Researcher: The target is a bacterial polymerase beta nucleotidyltransferase domain-containing protein: MKLLSVNEREKILKDELSRIIDIIKNEYRPDKIILFGSLASGRIHEWSDVDLLIVKNTEKRPVDRIMEICRLVHPKVGIDLFVYTPAEYEILVKEKFSLIMDILSKGRVLYEKRN

The starting antibody Fv, numbered sequentially along each chain, is: VH: QVQLVQSGAEVKKPGASVKVSCKASGYTFTESGISWVRQAPGQGLEWMGVIYNDGSAEYAQKLQGRVTMTTDTSTSTAYMELRSLRSDDTAVYYCARTFPDIMNVWGQGTTVTVSS VL: DIQMTQSPSSLSASVGDRVTITCRASEDVLNFLSWYQQKPGKAPKLLIYARRSRQTGVPSRFSGSGSGTDFTLTISSLQPEDFATYYCQQEFPDYTFGQGTKLEIK

Modeller: All structures and binding effects here are computed, not measured.

Researcher: Tell me what heavy-chain R97I with light-chain R51K/F92E does to predicted affinity.

Modeller: Lowers it sharply. Originally, heavy-chain R97 and light-chain R51 form salt bridges with target E95 and D80, respectively, and light-chain F92 rests on target V63. The variant cannot be placed reliably, so its contacts are unknown. Removing a charge partner and putting a carboxylate beside valine are both plausible costs.

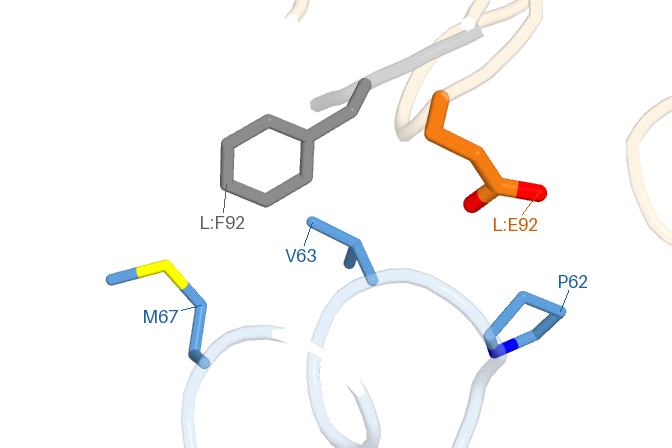
Light-chain F92E near target P62, V63 and M67, with the old side chain gray, the new one orange and target residues blue. The close-ups each come from a single predicted structure, whose polar contacts are dashed; a bond that most other predictions lack is treated as absent in the text.

Researcher: Tighter or looser predicted binding after heavy-chain F99W with light-chain N31I/R54T/F92Y?

Modeller: Much looser, and no dependable bound structure emerges. Heavy-chain F99 nestles against target E88, I91, L92 and F97, where tryptophan may be too bulky. Light-chain N31 hydrogen-bonds to target D80 and the L81 backbone, which an isoleucine side chain cannot do. No single substitution can be blamed.

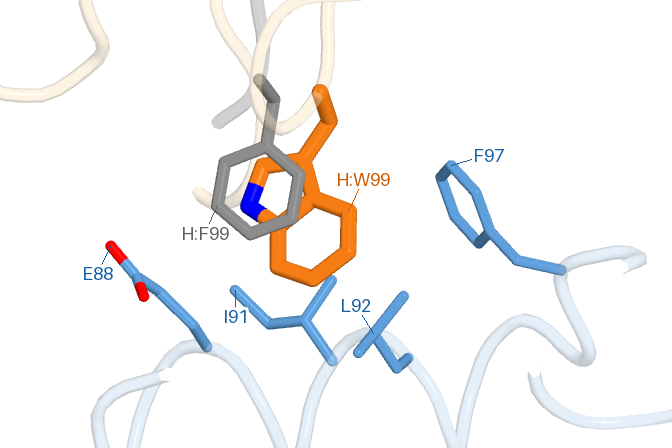
Heavy-chain F99W among target E88, I91, L92 and F97.

Researcher: Should light-chain N31H be considered a downgrade?

Modeller: No, a predicted upgrade, and it becomes the working design. Histidine keeps the hydrogen bond to the target's L81 backbone and the packing against F82, while trading the bond to D80 for contact with I66. A ring that can both pack and hydrogen-bond seems to suit this partly greasy, partly polar spot.

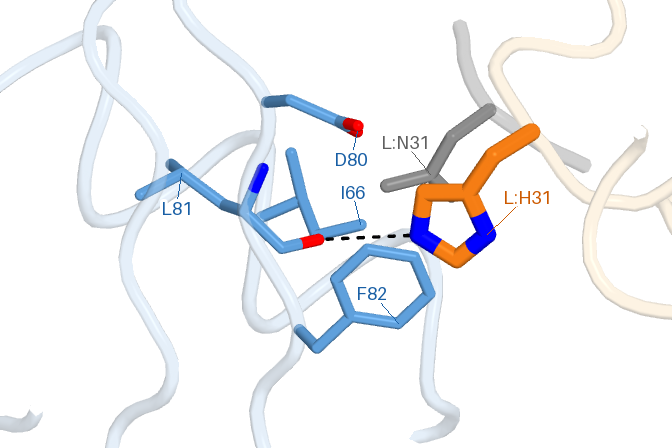
Light-chain N31H with target I66, D80, L81 and F82.

Researcher: Is heavy-chain E31D an upgrade?

Modeller: No, more of a sidegrade in the predictions, so it is not kept. Both acids lie against target I91, and shortening the side chain by one carbon appears to matter little.

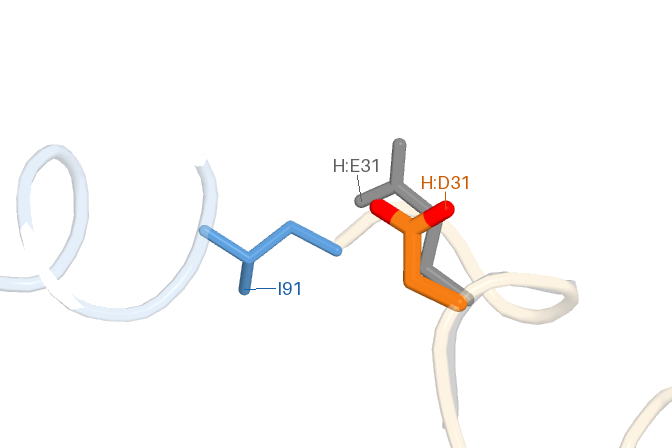
Heavy-chain E31D beside target I91.

Researcher: Is heavy-chain Y52L/F99Y with light-chain F92W worse at binding than the working design?

Modeller: Yes, predicted to be far worse. Heavy-chain Y99 gains hydrogen bonds to the target backbone at A87 and E88 but loses target F97. Heavy-chain L52 gives up a faint contact with target R61, while light-chain W92 still meets target V63. Heavy-chain E31 also ends up near target E95, so repulsion and lost aromatic packing may outweigh the new bonds.

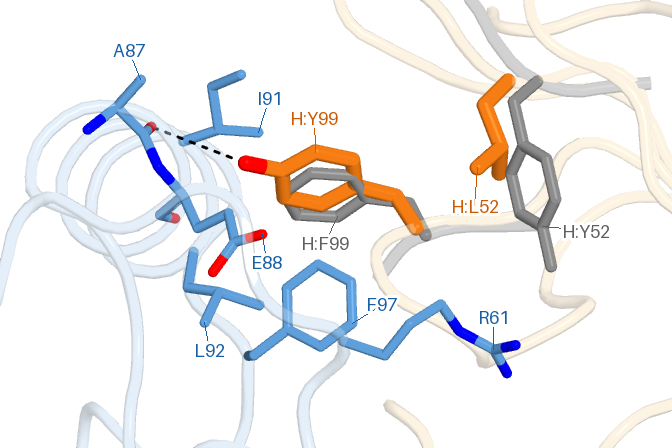
Heavy-chain Y52L/F99Y with target R61, A87, E88 and F97.

Researcher: Tell me what light-chain Y49F/R54K/F92R does to modelled affinity.

Modeller: Lowers it. Light-chain Y49, a framework residue, hydrogen-bonds to target S98 and the backbone of S98 and L99. Phenylalanine lacks the hydroxyl and retains only packing on L99. Light-chain K54 loses a backbone hydrogen bond to target S98, while light-chain R92 touches target V63 and M67. The lost bonds probably contribute, despite a new salt bridge from light-chain R51 to target D49.

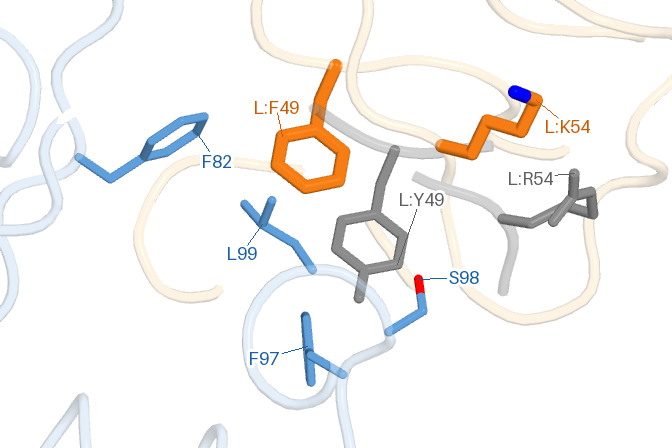
Light-chain Y49F/R54K near target F97, S98 and L99.

Researcher: Tighter or looser predicted binding after light-chain S53Q/T56E/F92V?

Modeller: Looser. The substituted positions keep their respective target neighbours: L99, a marginal K96, and V63. However, light-chain L30 loses target I66, and light-chain Y49 loses target F97 and its bond to the S98 backbone, so the cost may be indirect.

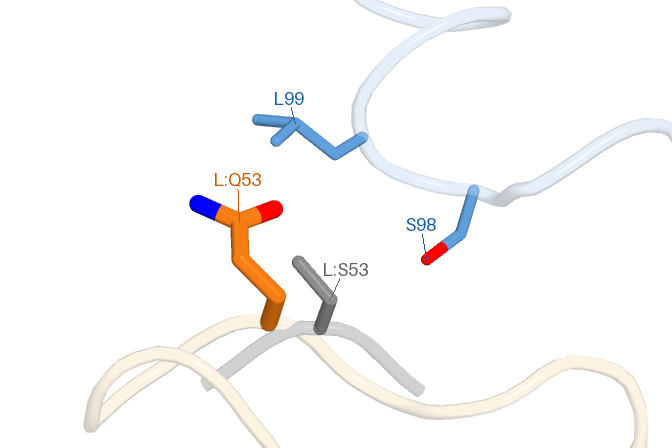
Light-chain S53Q beside target S98 and L99.

Researcher: Should heavy-chain G33D with light-chain V29I/D94L be considered a downgrade?

Modeller: No, a predicted upgrade, and all three join the working design. Glycine at heavy-chain 33, in CDR-H1, makes no lasting contact, whereas aspartate forms a salt bridge with target R61. Neither light-chain position steadily touches the target before or after, though light-chain P93 gains target V63 and light-chain L30 slips from target I66. The bridge is an appealing explanation, but this step does not isolate it.

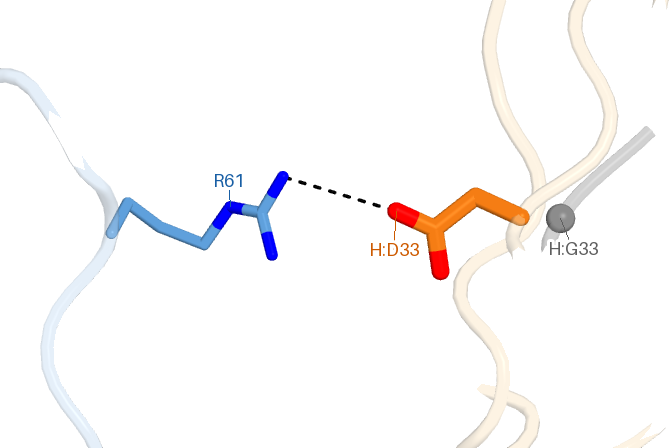
Heavy-chain G33D beside target R61.

Researcher: Is light-chain L30F/F32Y/R51G/R52S an upgrade?

Modeller: No, a predicted downgrade. Light-chain F32, in CDR-L1, covers target P62, V63 and I66, but tyrosine holds only I66. Glycine at light-chain 51 removes the salt bridge to target D80. Light-chain 30 and 52 have at most glancing contacts either way, making the other two substitutions likelier causes.

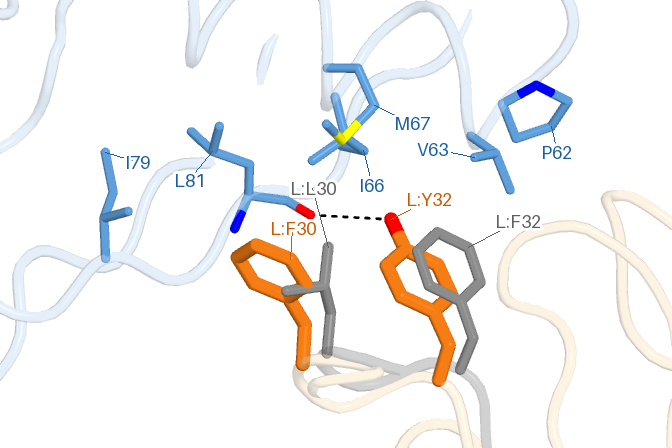
Light-chain L30F/F32Y near target P62, V63, I66 and I79.

Researcher: Is heavy-chain D33S/Y52R with light-chain L30I/F92L worse at binding than the working design?

Modeller: No, they're predicted to be comparable, and the working design stays. Both heavy-chain positions let go of target R61, but heavy-chain E31 gains a salt bridge with target K94. Light-chain I30 settles against target I66, and light-chain L92 retains target V63. Gains and losses may cancel.

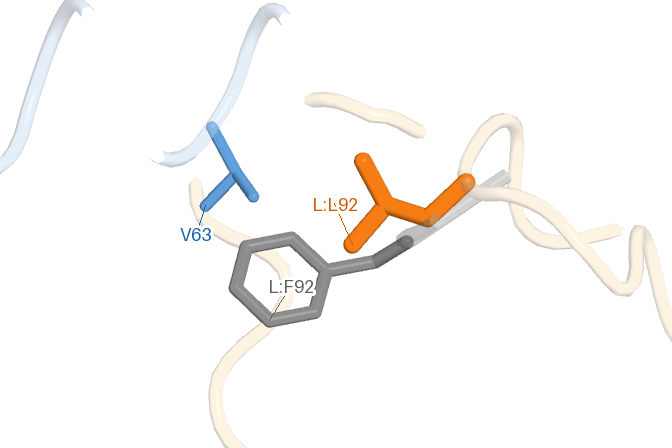
Light-chain F92L at target V63, with the old binder laid onto the new pose.

Researcher: Tell me what light-chain R52N does to predicted affinity.

Modeller: Leaves it about unchanged, so it is not adopted. This CDR-L2 arginine forms salt bridges with target D51 and D80 in the starting design but only grazes them by now. Asparagine makes no steady contact, and apparently little is lost.

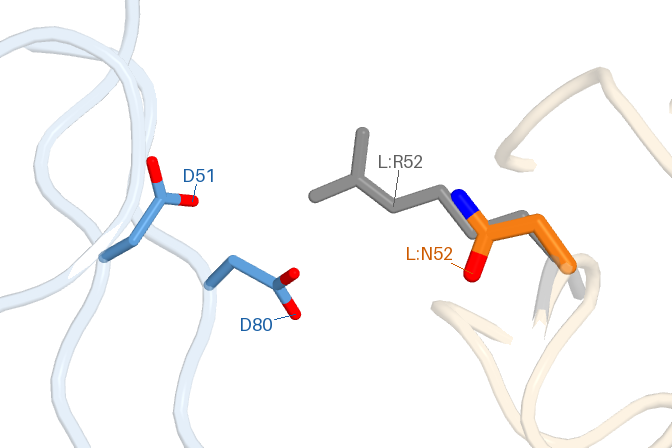
Light-chain R52N near target D51 and D80.

Researcher: Tighter or looser predicted binding after heavy-chain E31D with light-chain E91Y/F92M/P93K?

Modeller: Tighter, and all four are carried forward. Heavy-chain D31 stays on target I91. In light-chain CDR-L3, M92 keeps target V63 but drops M67, while Y91 and K93 lack their predecessors' contacts with target V63. Light-chain L30 regains target I66, yet the heavy chain loses contacts with target R61 and P62, including the salt bridge. These contacts do not explain the improvement.

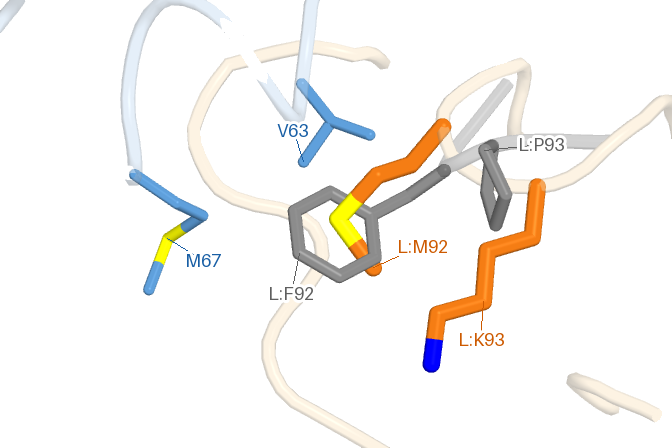
Light-chain F92M/P93K near target V63 and M67.

Researcher: Should light-chain F32V be considered a downgrade?

Modeller: Yes, a predicted downgrade. Phenylalanine spans target P62, V63 and I66, whereas valine merely brushes the latter two. Light-chain H31 also shifts from target F82 to I66, and light-chain Y49 loses its bond to the target's S98 backbone. This lone substitution suggests that the patch needs the ring's reach as well as its hydrophobicity.

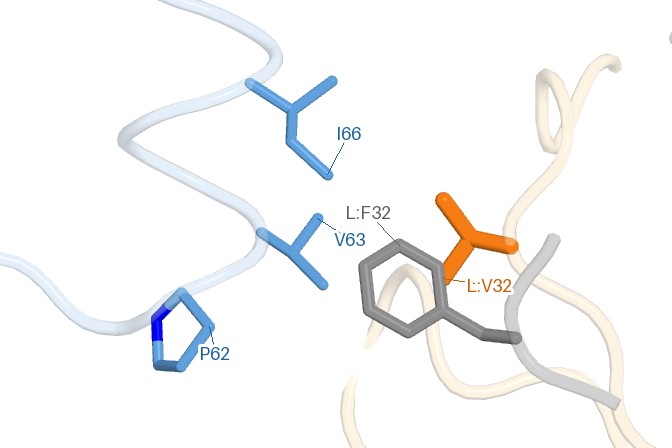
Light-chain F32V with target P62, V63 and I66.

Researcher: Is heavy-chain D31W with light-chain F32Y/Q55T/M92W an upgrade?

Modeller: No, a predicted downgrade. Light-chain Y32 leaves the target's P62, V63 and I66 patch and hydrogen-bonds to the L81 backbone. Light-chain W92 spreads from target V63 onto I66 and M67, while the other two positions keep their contacts. Both variants carrying light-chain F32Y lose packing at that position, hinting that the hydroxyl draws the ring away, though neither tests it alone.

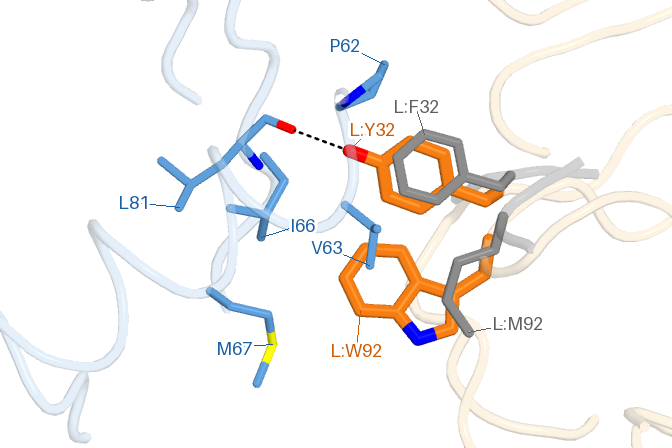
Light-chain F32Y/M92W with target P62, V63, I66, M67 and L81.

Researcher: Is heavy-chain D31Y with light-chain Y49S/T56R worse at binding than the working design?

Modeller: Yes, predicted to be much worse. Serine at light-chain 49 loses all of tyrosine's contacts with target S98 and L99, presumably because its hydroxyl cannot reach. Heavy-chain Y31 still meets target I91, and light-chain 56 remains peripheral, so Y49S is the leading suspect.

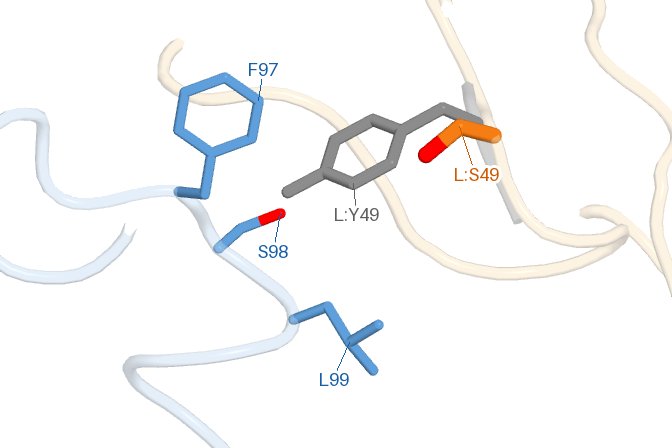
Light-chain Y49S near target F97, S98 and L99.

Researcher: Which design comes out best overall?

Modeller: The one with heavy-chain E31D/G33D and light-chain V29I/N31H/E91Y/F92M/P93K/D94L. Its interface is confidently modelled, and its predicted binding is far better than the starting design's. Its sequence is: VH: QVQLVQSGAEVKKPGASVKVSCKASGYTFTDSDISWVRQAPGQGLEWMGVIYNDGSAEYAQKLQGRVTMTTDTSTSTAYMELRSLRSDDTAVYYCARTFPDIMNVWGQGTTVTVSS VL: DIQMTQSPSSLSASVGDRVTITCRASEDILHFLSWYQQKPGKAPKLLIYARRSRQTGVPSRFSGSGSGTDFTLTISSLQPEDFATYYCQQYMKLYTFGQGTKLEIK

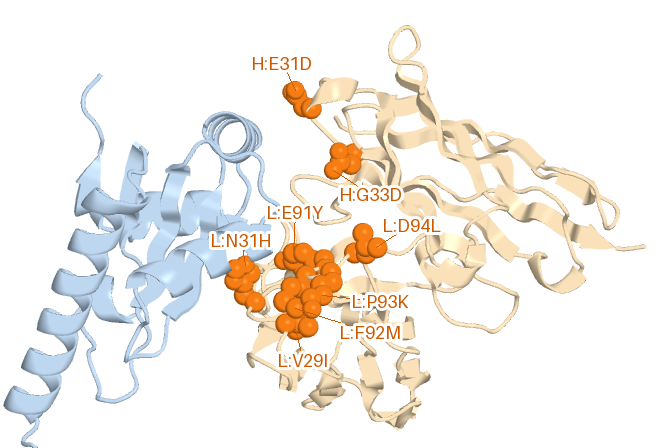
The whole final complex, with the target pale blue, the binder pale orange and side chains that differ from the start as orange spheres.

Researcher: What does this target want from a binder?

Modeller: The predictions favor well-fitted rings on its hydrophobic patches, with polar partners alongside. The clearest evidence supports light-chain H31, packing on target F82 while hydrogen-bonding nearby, and light-chain F32, covering target P62, V63 and I66. Combined substitutions also point to keeping light-chain Y49 for target S98 and L99, heavy-chain F99 for target I91, L92 and F97, and arginines at heavy-chain 97 and light-chain 51 for target E95 and D80.

Light-chain 92 appears to accept phenylalanine, leucine or methionine against target V63, and heavy-chain 31 takes either acid. Light-chain R52 and the salt bridge to target R61 seem dispensable. The predictions argue against shrinking light-chain F32 and, less directly, against adding a hydroxyl to it, enlarging heavy-chain F99, or stripping light-chain Y49 of its hydroxyl or ring.